# Designing a minibinder against 4-carboxymuconolactone decarboxylase

The target is 4-carboxymuconolactone decarboxylase from Alphaproteobacteria.

Target sequence: MDDKDRYDAGMKVRRGVLGDAHVDRSLTKISDFNGDFQNFITRYAWGEVWTDTTLDRKTRSCMVLSTMIALNRIDEFKLHVKAAFNNGLTKDDIRAVIKQAAVYCGVPAGNSATHWAEEVFAQMEKDGHKF

Starting binder: GKREIRRQIRRLTRRAARLAKRLAELGGLPEPKENTVTHLAFFLQTAWDYKMNNGSSEEYDRLFEEYLQTMKRVVRLLDELNGVDPDDDDGTKV

Predicted structure:
Amino acid sequence: MDDKDRYDAGMKVRRGVLGDAHVDRSLTKISDFNGDFQNFITRYAWGEVWTDTTLDRKTRSCMVLSTMIALNRIDEFKLHVKAAFNNGLTKDDIRAVIKQAAVYCGVPAGNSATHWAEEVFAQMEKDGHKF
Amino acid sequence: GKREIRRQIRRLTRRAARLAKRLAELGGLPEPKENTVTHLAFFLQTAWDYKMNNGSSEEYDRLFEEYLQTMKRVVRLLDELNGVDPDDDDGTKV
Repeated sequence: MDDKDRYDAGMKVRRGVLGDAHVDRSLTKISDFNGDFQNFITRYAWGEVWTDTTLDRKTRSCMVLSTMIALNRIDEFKLHVKAAFNNGLTKDDIRAVIKQAAVYCGVPAGNSATHWAEEVFAQMEKDGHKF
Repeated sequence: GKREIRRQIRRLTRRAARLAKRLAELGGLPEPKENTVTHLAFFLQTAWDYKMNNGSSEEYDRLFEEYLQTMKRVVRLLDELNGVDPDDDDGTKV
């Protein structure tokens, strides 16, 4: 797969996972400093890793949620709670991921993730999403 | 209201499409496949790659900046139309 094909496949998956509106906003933030890193992310995070069907998008989404809980990355966790619905997860799936992560990361991390997820759900309802 | 926002989006999207065509001509780049916001946003990266890798002219750089600012306005108006608070999702996270 050449660099153009990898970029195109990566952009397609990135939009499918994070949503067109999110990606369009990201692209308008391009600068001389960040543009090369954004190309790297699109080609190799999205185009190489997320396109590999060894793990499906639902599984990868669960892994990202758990990783963001473990690293205490609140903004990325919230982004991926919203993205999880593009990856085939339900609220029940997200609840199960939080419990699994709490077993290994501790109850305070799981409690915080629960509240962060509730904030995302509330905002999604305000935006017209039907669960 | 929402009708006026949609009208502004259409006007700015057409302006962005004209700018993209000019940039594609100057850089010898493939034009956006369509003049939708998504394809025009995708072209931002294409046009940026040319600018950084080919020693682009002052005219190209000026048009690129105008294109970038036009696309920022389109995205902000889309967020307003859809009731999205940009502080909740500014597009910078992965």

All structures and binding effects described here are computed predictions, and none has been measured.

1. What does L44F+D49E do to the starting binder? It ranks far lower, so the start remains the parent. Binder L44, in helix 2, packs against target L27 and T28, while binder D49 hydrogen-bonds to target N39. The variant cannot be placed reliably on the target, and either larger side chain could be responsible.

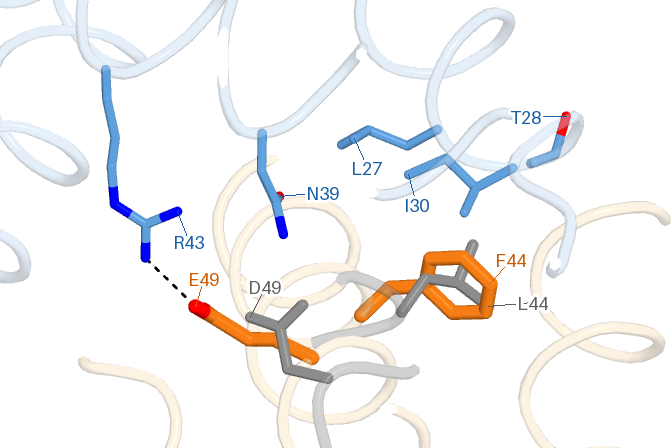
L44F+D49E near target L27, T28 and N39, with old side chains in gray, new ones in orange and target residues in blue. In every panel, a dashed line is a polar contact in that particular model; the text counts only contacts that most of the models share.

2. How does M71S+K93L fare? It is a better predicted binder and becomes the parent. Binder position 71, in helix 3, only grazes target T28 either way. In the binder's tail, K93 lies against target D75 and E76, whereas L93 meets F37 and I41, and its backbone hydrogen bond moves from target H22 to R14. Those hydrophobic neighbors plausibly suit leucine, though neither mutation is tested alone.

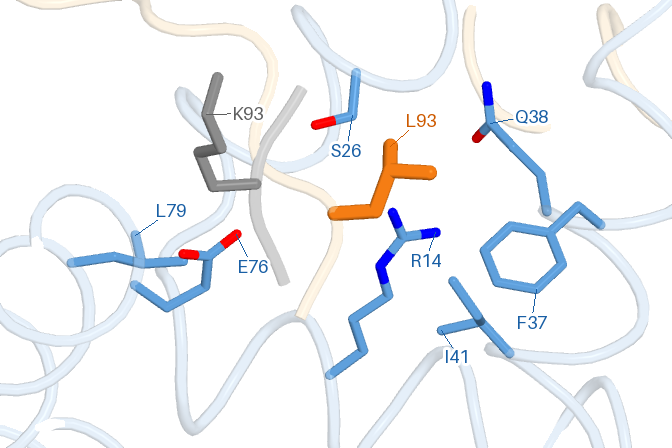
K93L with target R14, F37, I41 and E76.

3. What happens with L44Q? Predicted affinity is far lower, and the parent stays. The leucine rests on target T28, but with glutamine no dependable binding pose emerges. Since the two are similar in size, the position probably needs a nonpolar side chain.

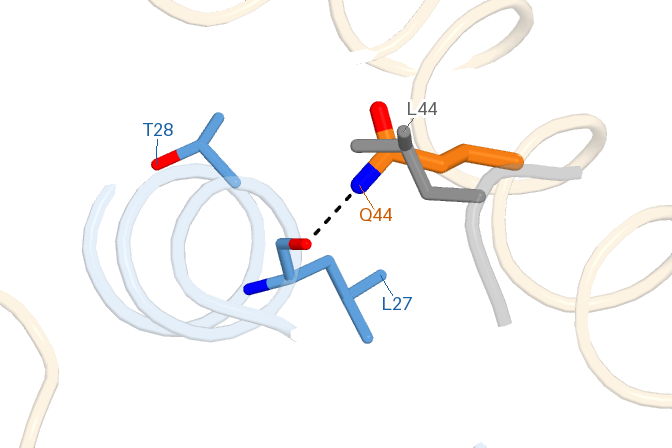
L44Q beside target L27 and T28.

4. And D49N? This is a predicted gain, and it is carried forward. Both side chains hydrogen-bond to target N39, so the contacts do not explain the difference. One possibility is that removing a negative charge helps on a face of the target that carries D32 and D36.

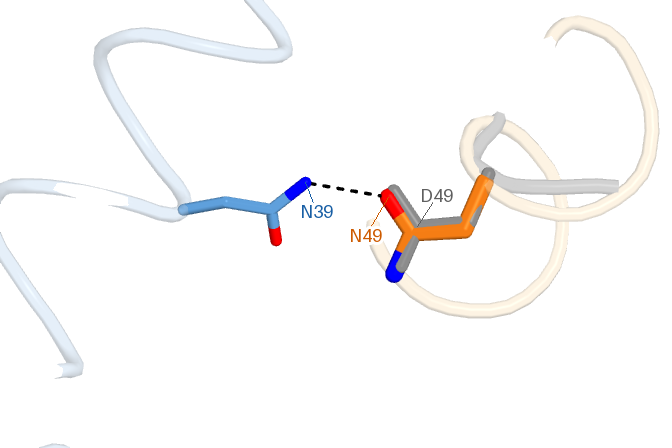
D49N beside target N39.

5. Does D88A+V94I change the ranking? It ranks about level with the parent and is not kept. Binder D88, in the tail, merely brushes target Q123, and alanine has no consistent partner. At the binder's last position, isoleucine leans on target W46 where valine meets I41, while the backbone hydrogen bond to target H80 persists.

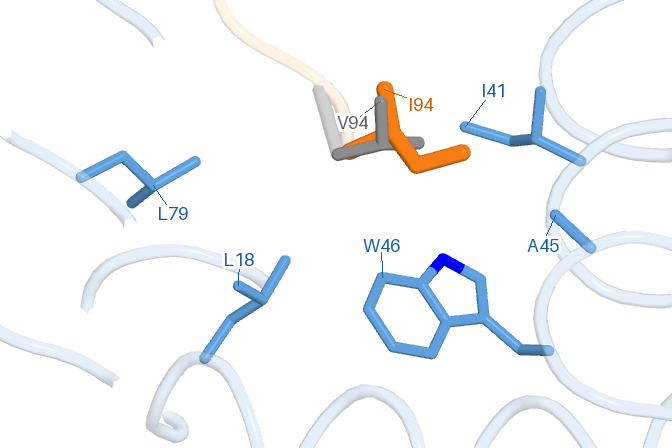
V94I with target I41, W46 and neighboring residues.

6. What about L44F+V94A? The variant is predicted to bind far worse and is dropped. In the parent, binder L44 contacts target T28 and binder V94 contacts target I41 and H80; the variant has no trustworthy pose. Phenylalanine at 44 has now appeared in two large losses, which suggests it fits poorly, although each includes a second mutation.

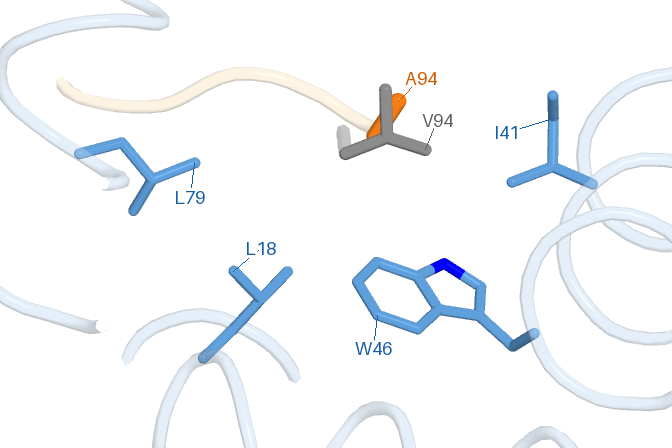
V94A among target L18, I41, W46 and L79.

7. Where does W48T+D79E rank? Far below the parent, which is retained. Binder W48, in helix 2, spreads across target I30, S31, D32, G35 and D36, hydrogen-bonding to D32 and the S31 backbone. Binder D79, in helix 3, forms a salt bridge with target R25. The variant's pose is uncertain. Losing the broad indole ring seems the likelier cause, since glutamate preserves the charge at 79.

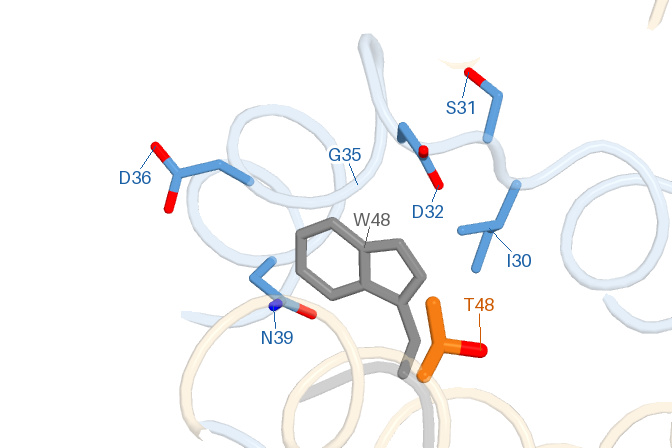
W48T beside target I30, S31, D32, G35 and D36.

8. What is the effect of V37I+F42L? Predicted affinity is essentially unchanged, and so is the parent. Binder position 37 stays at the edge of contact with target D24. Leucine at 42 covers target Y7 and M11 as phenylalanine does, so an aromatic ring appears unnecessary there.

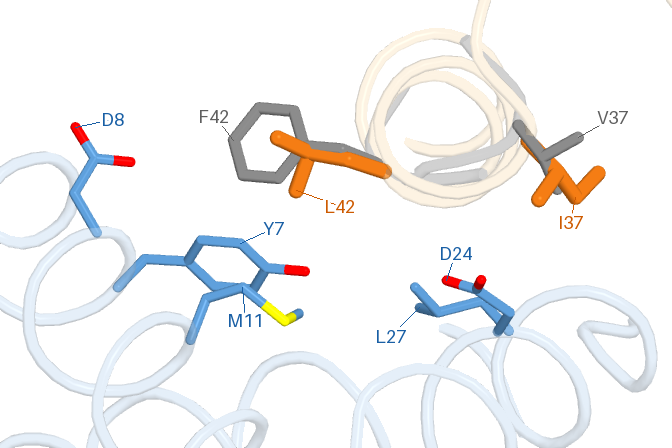
F42L and V37I with target Y7, M11 and D24.

9. How does W48L+V94N compare? It is a much poorer predicted binder and is set aside. Leucine at 48 still reaches target I30 and S31, but gives up D32, G35, D36 and both of tryptophan's hydrogen bonds. Asparagine at 94 leaves target I41 for E76 and H80. Either change could contribute, but the lost contacts suggest that a hydrophobic side chain alone is not enough at 48.

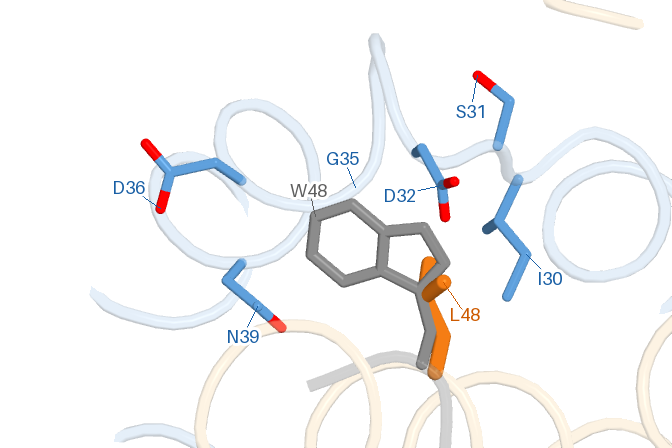
W48L with target I30, S31, D32, G35 and D36.

10. What comes of F42D+T92L? It ranks higher and becomes the parent. Binder position 42 trades packing on target Y7 and M11 for a salt bridge with target R15. In the tail, T92 lies on target D75 and E76, with backbone hydrogen bonds to H22 and S26; L92 instead rests against K29. Binder L44 also regains target L27, and binder D89 regains target H22. The charge pairing, the rearranged tail or both may account for the gain.

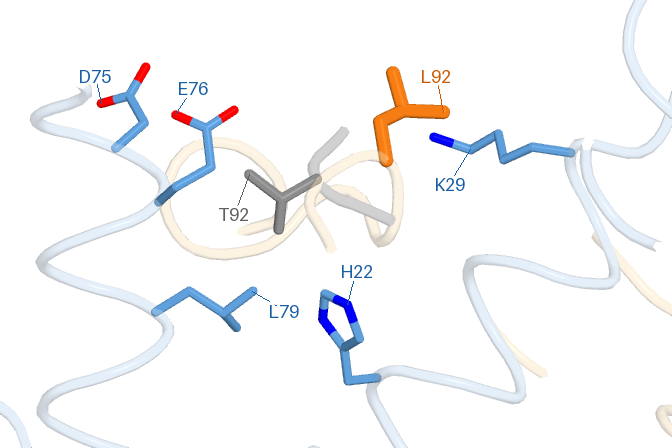
T92L with target H22, K29, D75 and E76.

11. Does T38S make a difference? It is predicted to bind about as well as the parent and is not adopted. Threonine, in helix 2, packs on target R15 and hydrogen-bonds to target D24. Serine keeps the D24 bond and replaces the packing with hydrogen bonds to R15, apparently an even exchange.

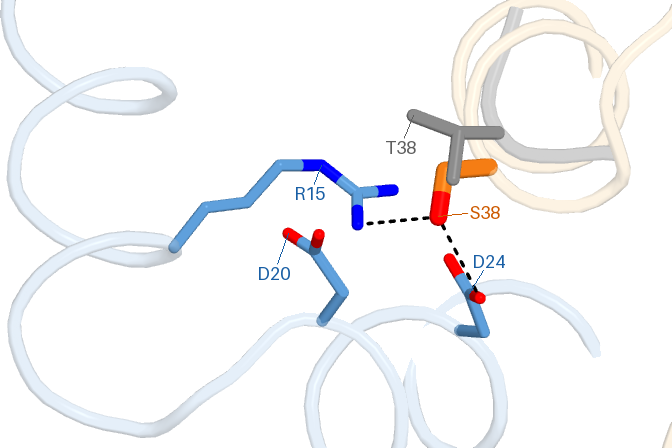
T38S near target R15, D20 and D24.

12. What does E34K do? The ranking hardly moves, and the parent stands. This binder loop position makes no lasting contact with the target as either glutamate or lysine, which probably explains why reversing its charge matters so little.

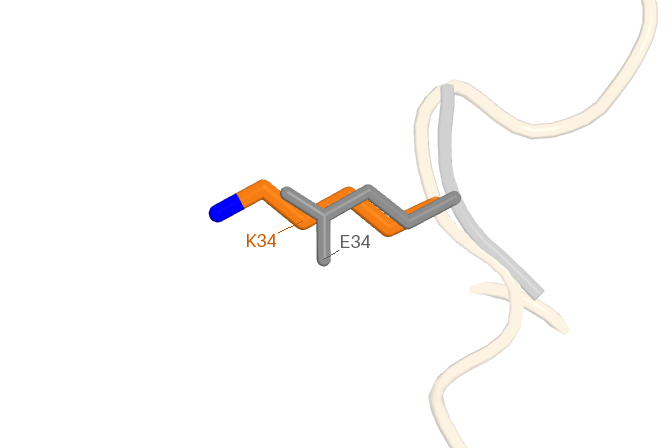
E34K, with no target residue close enough to draw.

13. How does L44G+D90E turn out? It brings a large predicted loss and is discarded. Glycine gives up leucine's packing on target L27 and T28 and only skims I30, while binder K72 loses its hydrogen bond to the T28 backbone. Position 90 exchanges a backbone hydrogen bond to target K29 for a salt bridge with it. Glycine is the likelier culprit, since it removes a side chain and tends to destabilize helices.

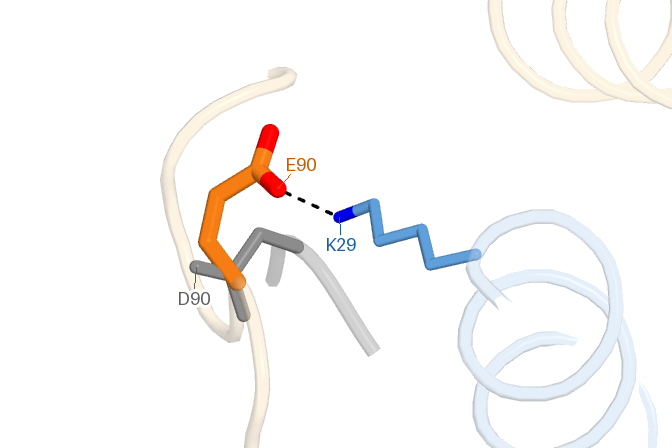
D90E beside target K29.

14. And M52K+L93K? Predicted affinity stays about the same, so neither mutation is kept. Binder M52 packs on target D32, whereas lysine there makes only glancing contact with D36. In this parent, L93 already sits by target D75, with a backbone hydrogen bond to H22; lysine keeps both and adds E76. Leucine at 93 therefore seems dispensable in this tail arrangement, unless the two mutations offset each other.

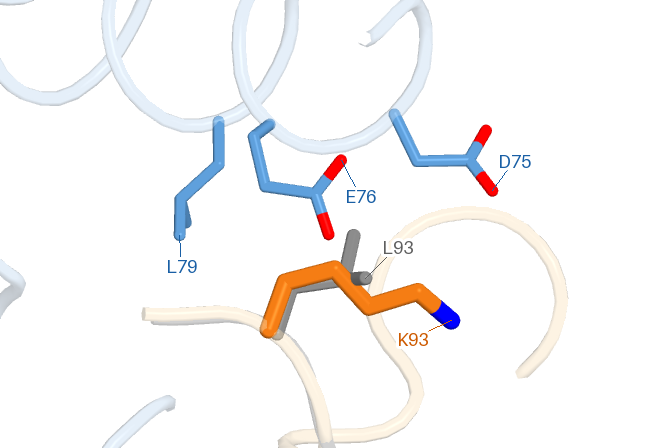
L93K with target D75, E76 and L79.

15. What happens with W48R? It ranks much lower, leaving the parent in place. Arginine forms a salt bridge with target D32, hydrogen-bonds to the I30 backbone and packs on I30 and S31, but no longer covers G35 and D36. Binder A41 and L44 also lose target L27. With this mutation tested alone, it appears that a complementary charge cannot replace tryptophan's broad, rigid surface.

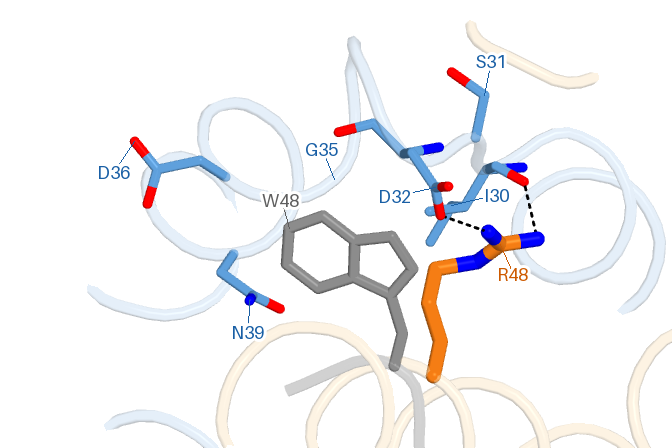
W48R with target I30, S31, D32, G35 and D36.

16. Where does V84D land? It is roughly a tie in predicted binding, and the parent is kept. Valine, in the binder's tail, is scarcely in contact with target R25. Aspartate sits near the like-charged target D127, while binder D89 loses target H22 and binder D90 loses its backbone bond to target K29. The contacts do not explain why this costs so little.

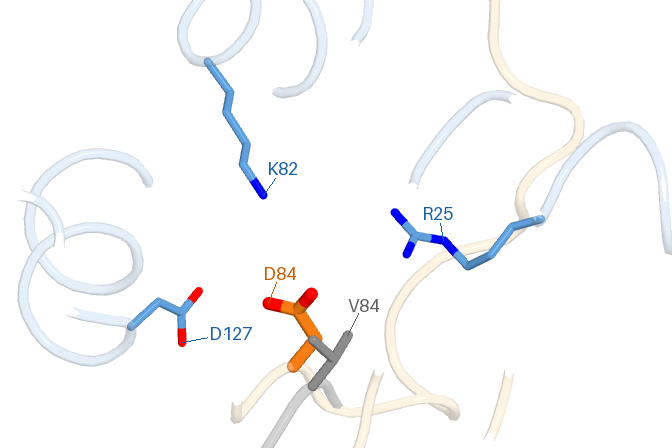
V84D with target R25, K82 and D127.

The best design overall comes from variant 10. It carries F42D+D49N+M71S+T92L+K93L, ranks far higher than the start and has a confidently predicted interface.

Final binder: GKREIRRQIRRLTRRAARLAKRLAELGGLPEPKENTVTHLADFLQTAWNYKMNNGSSEEYDRLFEEYLQTSKRVVRLLDELNGVDPDDDDGLLV

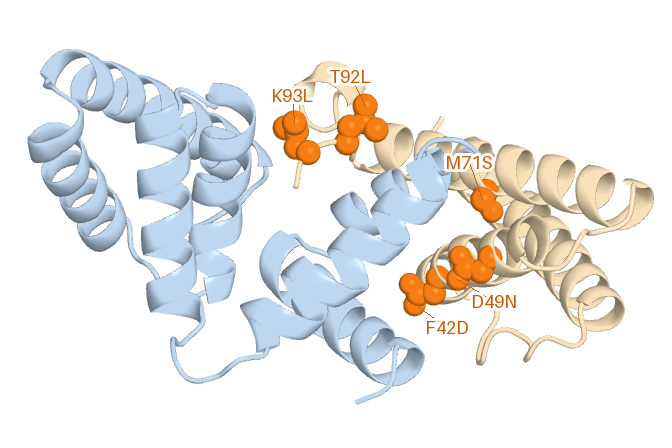
The final complex, with the target in pale blue, the binder in pale orange and side chains that differ from the start as orange spheres.

For this target, the predictions favor an interface built on binder helix 2. Tryptophan at 48 spans target I30, S31, D32, G35 and D36, and leucine at 44 packs on target L27 and T28. Every variant that changes either position ranks far lower, with W48R and L44Q showing this on their own.

Around that pair, the predictions favor neutral asparagine over aspartate at 49, facing target N39, and a small hydroxyl side chain at 38 works beside target R15 and D24. Aspartate at 42, paired with target R15, and leucine at 92, on target K29, are favored together. Further modelled contacts, whose importance is not tested individually, join binder Q45 to target N39, binder K51 to target D32, binder L68, K72 and V75 to target T28, and binder D79 and D89 to target R25.

The tail shifts between variants and tolerates several substitutions, as do binder positions 34 and 37. What the predictions disfavor is replacing W48, even with a hydrophobic or positively charged residue, or making position 44 polar, and probably also making it aromatic or removing its side chain.